A lone tyrosine sits among the lysines and isoleucines of the site considered here, on an ABM domain-containing protein from the Terrabacteria group. Facing it is a helical minibinder of 80 residues. All structures, and every rise or fall in binding, are computed predictions that no measurement has confirmed.

Target sequence: MFVKVYQYHIETGKEQEFIEIQEKAAEIYRKYVDFHTAYLKSNDDPTKWMEISWYGSEKIYEKSISIINEQKEIQELYKRFQSVLASDKHEISEENFSQIKEI

Starting binder sequence: SEEERRAAFNRKIVSLMIRLEDNGYDLEKQYGVTFADLFEYATASPELYSAFKEGYTEEELIEILIRLLPEYAAEVRANQ

Computed backbone of the complex, before any changes:
Amino acid sequence: MFVKVYQYHIETGKEQEFIEIQEKAAEIYRKYVDFHTAYLKSNDDPTKWMEISWYGSEKIYEKSISIINEQKEIQELYKRFQSVLASDKHEISEENFSQIKEI
Amino acid sequence: SEEERRAAFNRKIVSLMIRLEDNGYDLEKQYGVTFADLFEYATASPELYSAFKEGYTEEELIEILIRLLPEYAAEVRANQ
Repeated sequence: MFVKVYQYHIETGKEQEFIEIQEKAAEIYRKYVDFHTAYLKSNDDPTKWMEISWYGSEKIYEKSISIINEQKEIQELYKRFQSVLASDKHEISEENFSQIKEI
Repeated sequence: SEEERRAAFNRKIVSLMIRLEDNGYDLEKQYGVTFADLFEYATASPELYSAFKEGYTEEELIEILIRLLPEYAAEVRANQ
């Protein structure tokens, strides 16, 4: 499976809006791709989150995201997502993985 | 629901188009149009959607898609 990992910081007090944004985006994504996502909140830094998404293959992800990113609502949700990032830590880290084994 | 059926159909069309590319149909290079544009034409097809609802196999659906694909690509290019 293809795995995409994001790490970012969410502004204190905006977690509910962040979750709503993610839920709305997932509803749109599911129209075009099978996937699942886990959201992890750091125990050491309560603003720090990790987002892990699984897709069937990198090609499925790439083709599906090209269709999804043309959706005006996804573009608007991304702007809203940027607005809930912590003001002093805007950066979003991203890394791609291949899942080799699950035990 | 009709929403769930449409989503399943859309995902099936993406899968079939990828399968075509894996078997030598380079949809973007061979036809000069984007994957998203061809997807839009394919998912708007009443013939494909009716066949999907009637339970056509992937092989049957891909044969319909192959037949329609050159026509869609020509139409998309003519309107660019």

At the start, the binder's first helix lies against the target's Arg30 to Asp34 and its Lys59, Ile60 and Lys63, while the third helix meets target Tyr32, Lys63 and Ile67. Each design alters the best binder so far, called the working design.

What does Asn10→Trp do, given that the binder's asparagine only grazes target Lys31 and Tyr32? Predicted affinity decreases, and the change is dropped. The binder cannot be placed reliably, perhaps because so large a ring is hard to accommodate here.

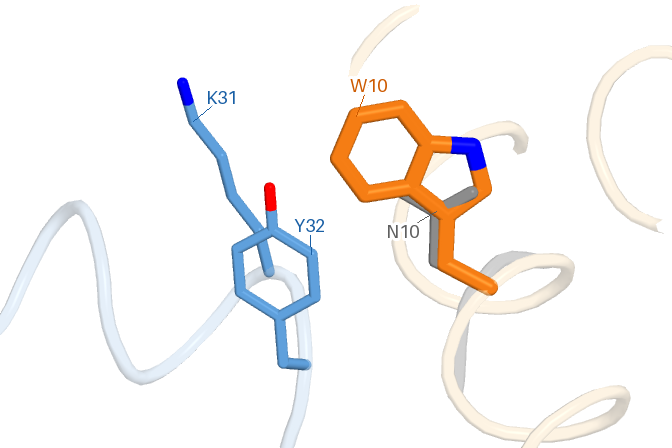
Asn10→Trp beside target Lys31 and Tyr32, with the old side chain gray, the new one orange and target residues blue. Here and below, any dashes link polar atoms that lie close in one sampled model; the text follows the consensus of the predictions, so the two can differ.

Binder Ser15 has no lasting contact with the target, so what follows from Ser15→Leu? The result is a large predicted gain, and this becomes the working design. Leucine rests against target Ile60, probably burying nonpolar surface that the small, polar serine leaves uncovered.

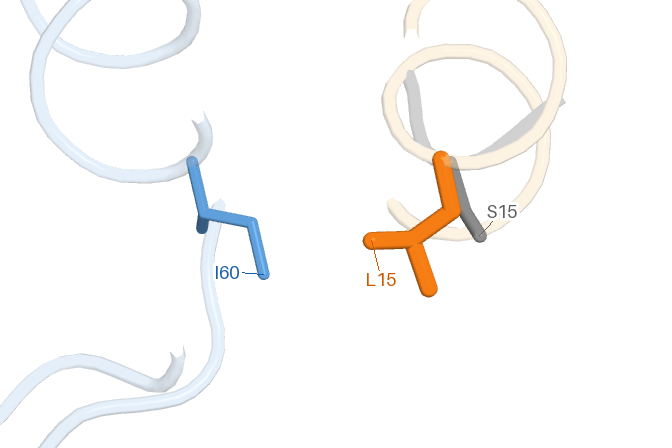
Ser15→Leu with target Ile60.

What about Asp37→Gly/Glu58→Asp, where binder Asp37 lies near target Glu70 and binder Glu58, in the fifth helix, has no steady partner? Predicted affinity rises, and both changes carry forward. Neither new residue holds a target contact, and binder Ala36 eases away from target Ile67. Relief of repulsion between Asp37 and Glu70 is a plausible cause, though neither change is tested alone.

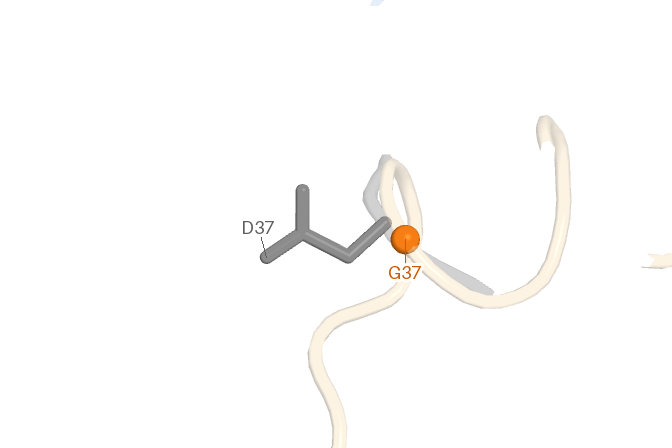
Asp37→Gly, with no target residue near enough to draw.

How does Asn10→Trp/Ala36→Met fare, when the asparagine skims target Lys31 and Tyr32 and the alanine skims Ile67 and Glu70? This design is predicted to bind worse and is set aside. Tryptophan now lies against Lys31 and Tyr32, and methionine against Ile67, so added contact need not help. The tryptophan's earlier result makes it a suspect, but the methionine's share is unknown.

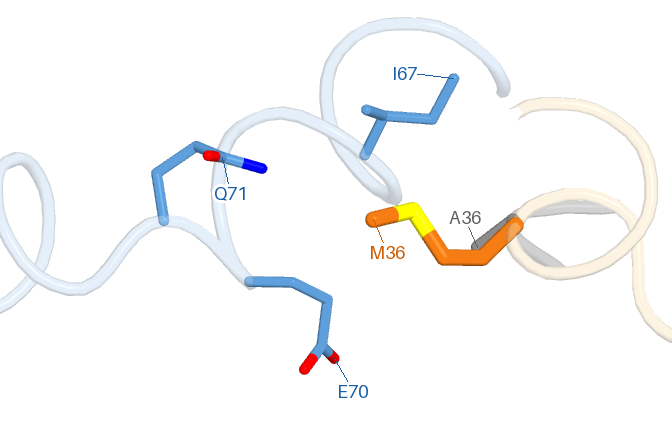
Ala36→Met with target Ile67, Glu70 and Gln71.

Binder Glu3 brushes target Lys31, while binder Ile18 nestles among target Lys59, Ile60 and Lys63. What comes of Glu3→Ala/Ile18→Trp? Predicted affinity falls sharply, and neither change is kept. No dependable arrangement of the complex emerges. Tryptophan may crowd the space that isoleucine fills, although an effect from position 3 cannot be excluded.

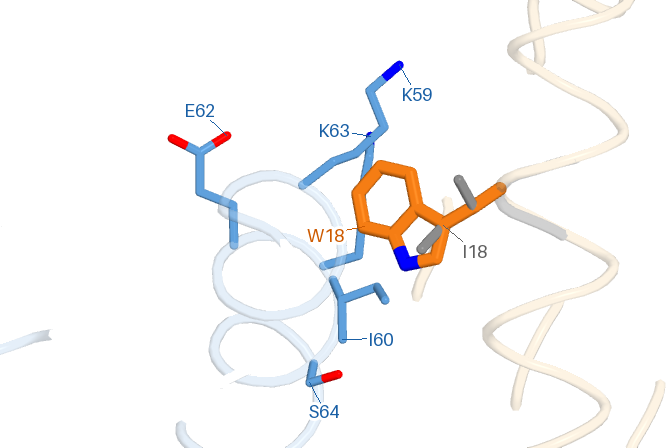
Ile18→Trp laid onto the earlier design's pose, with target Lys59, Ile60, Glu62, Lys63 and Ser64.

Does Glu40→Asn matter, when the binder's glutamate keeps no regular contact with the target? Predicted affinity increases, and Asn40 joins the working design. It touches target Glu70 only lightly, so the benefit probably comes from removing a negative charge near that acidic residue.

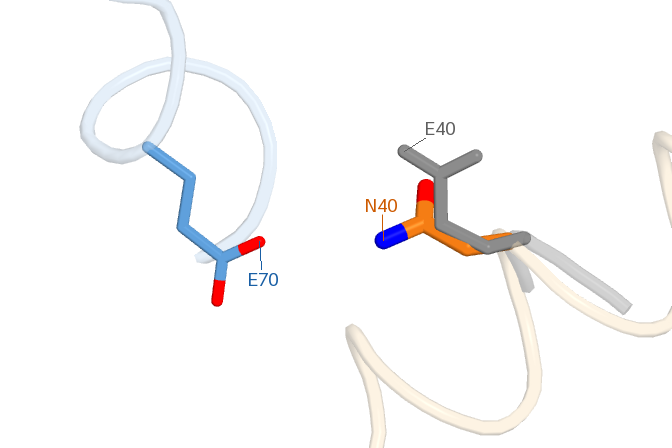
Glu40→Asn with target Glu70.

Binder Arg11 forms a hydrogen bond to the backbone of target Arg30, lies along Tyr32, Val33 and Asp34, and makes a salt bridge with Asp34. Its neighbor Asn10 just reaches target Lys31 and Tyr32. Where does Asn10→Asp/Arg11→Ala lead? It brings a large predicted loss and is discarded. The bound position is uncertain, but alanine cannot supply arginine's reach or charge, and the new aspartate may add a cost of its own.

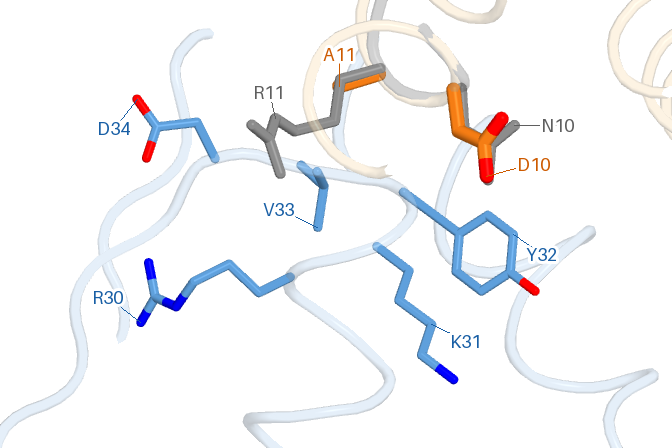
Asn10→Asp/Arg11→Ala with the target stretch from Arg30 to Asp34.

And Leu38→Phe, at a third-helix position with no persistent target contact? The change is expected to enhance affinity, and it is retained. Phenylalanine makes no steady contact either, although binder Asn10 now settles against target Tyr32. The ring may adjust how the binder's helices sit together, but its own contacts do not explain the result.

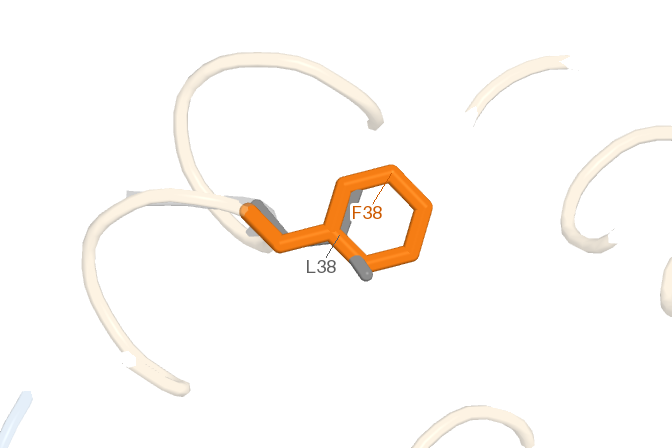
Leu38→Phe, with no target residue close enough to show.

What is the effect of Glu3→Gln/Ala7→Tyr, where the glutamate grazes target Lys31 and the alanine rests on it? Predicted affinity is about the same, so the working design stands. Tyrosine covers target Arg30 and Lys31, and glutamine brushes Arg30. Binder Glu4 gains a salt bridge to Arg30, while binder Asn10 trades its packing against Tyr32 for a hydrogen bond to the Lys31 backbone. These shifts may roughly cancel.

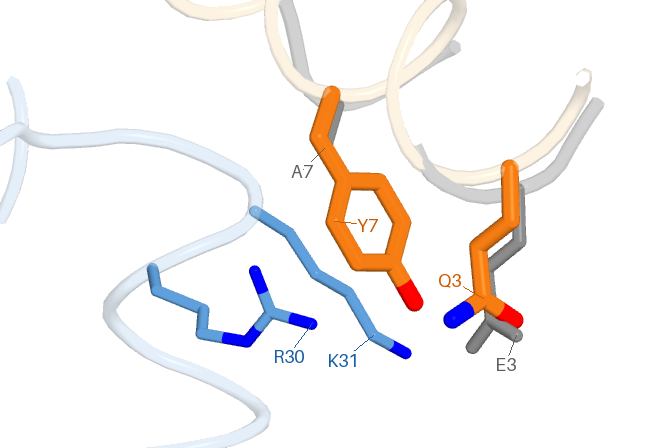
Glu3→Gln/Ala7→Tyr with target Arg30 and Lys31.

Binder Asn10 and Phe39 both lean on target Tyr32, and Phe39 also meets target Ile67. How does the design respond to Asn10→Asp/Phe39→Ile? It is predicted to bind far worse, and the pair is left behind. The model finds no trustworthy placement. Isoleucine may fail to span the surface that the aromatic ring covers, but Asp10 also appears in the earlier large loss, so the blame cannot be assigned.

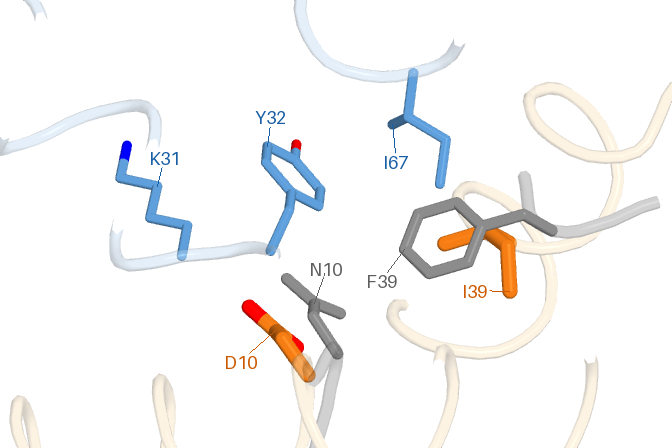
Asn10→Asp/Phe39→Ile with target Lys31, Tyr32 and Ile67.

What should we expect of Val14→Thr/Ala44→Gly, with the valine in faint contact with target Tyr32 and Ile67 and the alanine lacking a steady partner? Predicted affinity decreases, and both original residues stay. Threonine skims target Tyr32, Ser64 and Ile67. Binder Asn10 loses its packing on Tyr32, as does Ala36 on Ile67, a contact the working design has by now regained. A hydroxyl beside nonpolar surface or a helix-loosening glycine could be responsible.

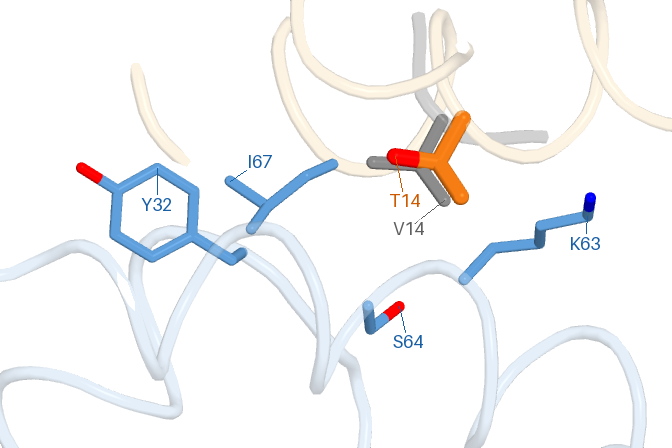
Val14→Thr with target Tyr32, Lys63, Ser64 and Ile67.

What happens when Arg11→Trp alone replaces the side chain that links to the target's Arg30 backbone and runs along Tyr32 to Asp34? Predicted affinity falls steeply, so arginine remains. Tryptophan lies against target Val33, Asp34 and Ile60, but the hydrogen bond and the Asp34 salt bridge are gone, and binder Asn10 slips off Tyr32. Nonpolar contact apparently cannot stand in for those polar links.

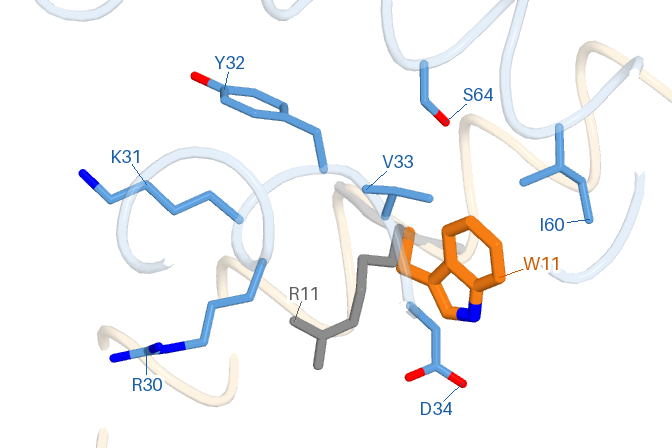
Arg11→Trp with target Arg30 to Asp34, Ile60 and Ser64.

How does Ile18→Val turn out, trimming one carbon from the side chain among target Lys59, Ile60 and Lys63? It is expected to reduce affinity and is not adopted. Valine reaches the same residues but probably fills the space between them less completely.

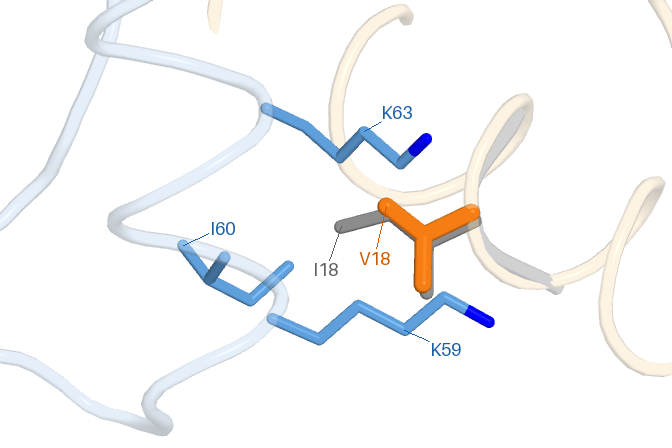
Ile18→Val with target Lys59, Ile60 and Lys63.

Binder Phe35 lies across target Lys63 and Ile67, so what does the larger ring of Phe35→Trp bring? The answer is a predicted loss, and phenylalanine stays. Tryptophan keeps the same partners, but binder Ala36 loses its hold on Ile67, suggesting that the extra bulk disturbs the neighboring fit.

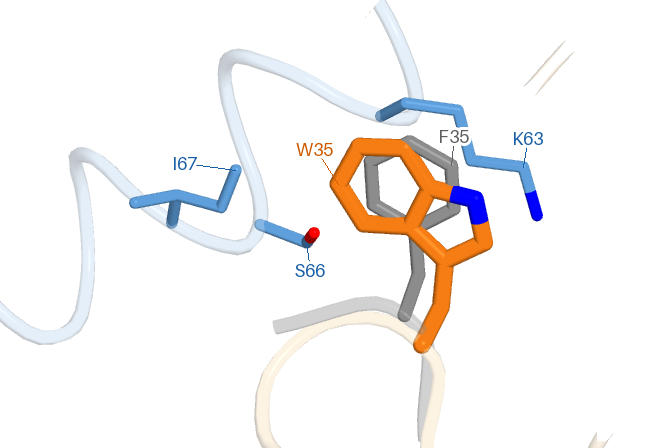
Phe35→Trp with target Lys63, Ser66 and Ile67.

What if Ile18→Asp puts a negative charge where isoleucine touches target Lys59, Ile60 and Lys63? Predicted affinity decreases greatly, and the change is rejected. Aspartate does form salt bridges with both lysines and still contacts Ile60. Those bridges probably fail to repay the cost of stripping water from a charge and giving up isoleucine's nonpolar bulk.

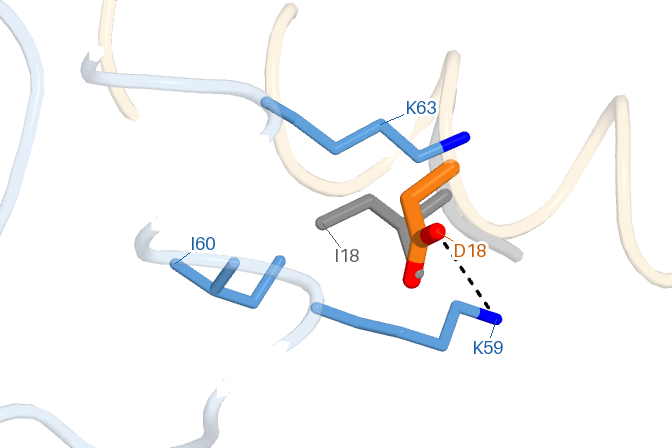
Ile18→Asp with target Lys59, Ile60 and Lys63.

How does Phe35→Trp/Ala36→Asn compare, given that both old residues rest on target Ile67 and the phenylalanine also on Lys63? Predicted affinity is essentially unchanged, and the working design is left as it is. Tryptophan again meets Lys63 and Ile67. Asparagine sits against target Ser66, Ile67 and Glu70, with hydrogen bonds to Glu70 and to the side chain and backbone of Ser66. Since Trp35 alone gives a predicted loss, Asn36 appears to compensate, perhaps through these bonds.

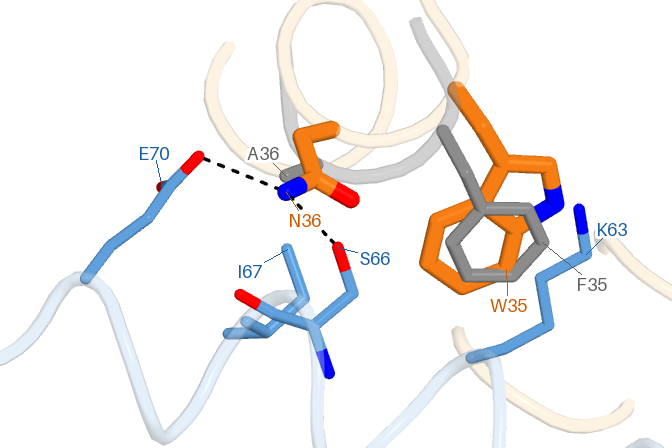
Phe35→Trp/Ala36→Asn with target Lys63, Ser66, Ile67 and Glu70.

With binder Asn10 resting against target Tyr32, what does the nonpolar swap Asn10→Ile do? The design is predicted to bind much worse, so asparagine is kept. Isoleucine also rests against Tyr32, leaving the result unexplained by contacts. The position may favor a compact, neutral amide, which would fit the designs carrying tryptophan or aspartate too.

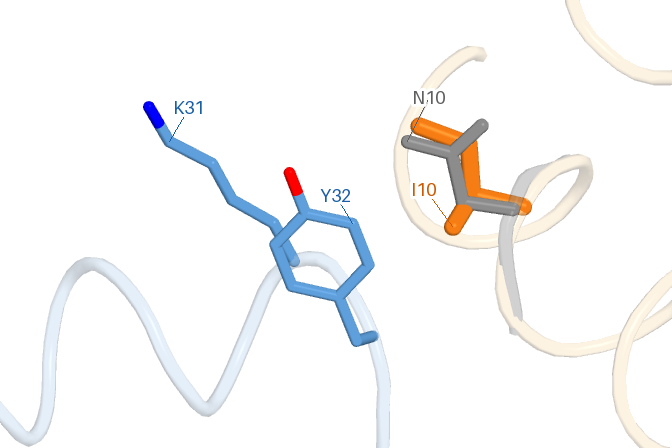
Asn10→Ile with target Lys31 and Tyr32.

What of Asn40→Tyr, where the binder's asparagine only brushes target Glu70? Predicted affinity holds about level, and the change is not taken up. Tyrosine lies against target Ile67 and Glu70 and forms hydrogen bonds to Gln71 and the Ile67 backbone. As these add no clear benefit, what seems to count at position 40 is the absence of glutamate's charge.

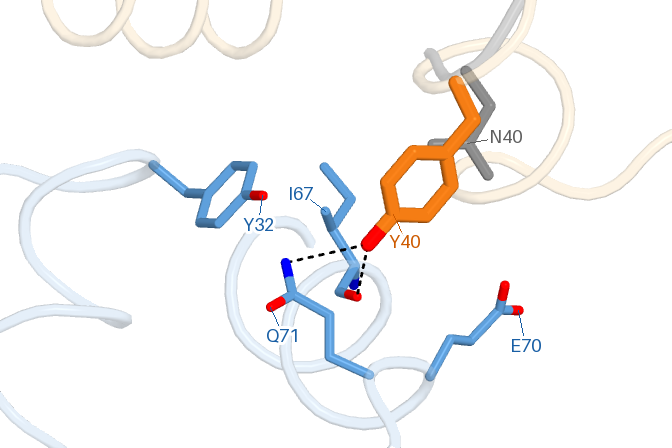
Asn40→Tyr with target Tyr32, Ile67, Glu70 and Gln71.

The highest-ranked design of the series carries Ser15→Leu/Asp37→Gly/Leu38→Phe/Glu40→Asn/Glu58→Asp. It is predicted to bind far better than the starting binder, and its interface is modelled with confidence.

Final binder sequence: SEEERRAAFNRKIVLLMIRLEDNGYDLEKQYGVTFAGFFNYATASPELYSAFKEGYTDEELIEILIRLLPEYAAEVRANQ

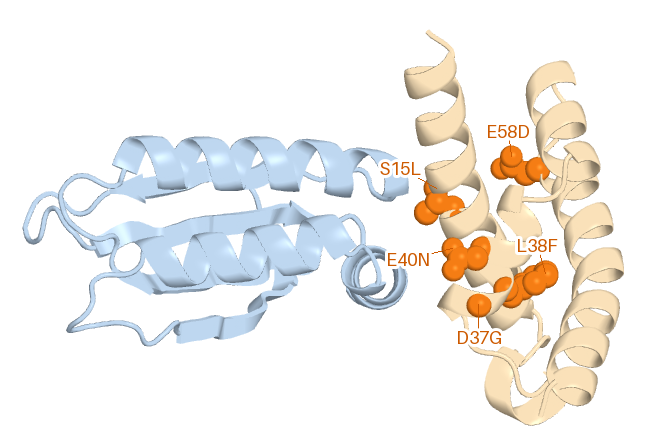
The whole final complex, with the target pale blue, the binder pale orange and side chains that differ from the start as orange spheres.

So what does this target want from a binder? The predictions favor a closely fitted nonpolar center: binder Leu15 on target Ile60, Ile18 among Lys59, Ile60 and Lys63, Phe35 across Lys63 and Ile67, and Phe39 across Tyr32 and Ile67. Beside it they favor an arginine at binder position 11, linking the target's Arg30 backbone and Asp34, and an asparagine at position 10 against Tyr32. Binder Ala7 and Ala36 rest on target Lys31 and Ile67, and binder Glu21 and Asp22, never varied here, form salt bridges with Lys63 and Lys59, respectively.

The predictions also favor uncharged residues near target Glu70, at binder position 40 and probably 37, along with phenylalanine at position 38, outside the direct contacts. They weigh against shrinking or charging Ile18, replacing Arg11 or Asn10, and enlarging Phe35 on its own. Extra contacts alone do not reliably raise predicted affinity, so each side chain is best judged by how its size, shape and charge suit its place.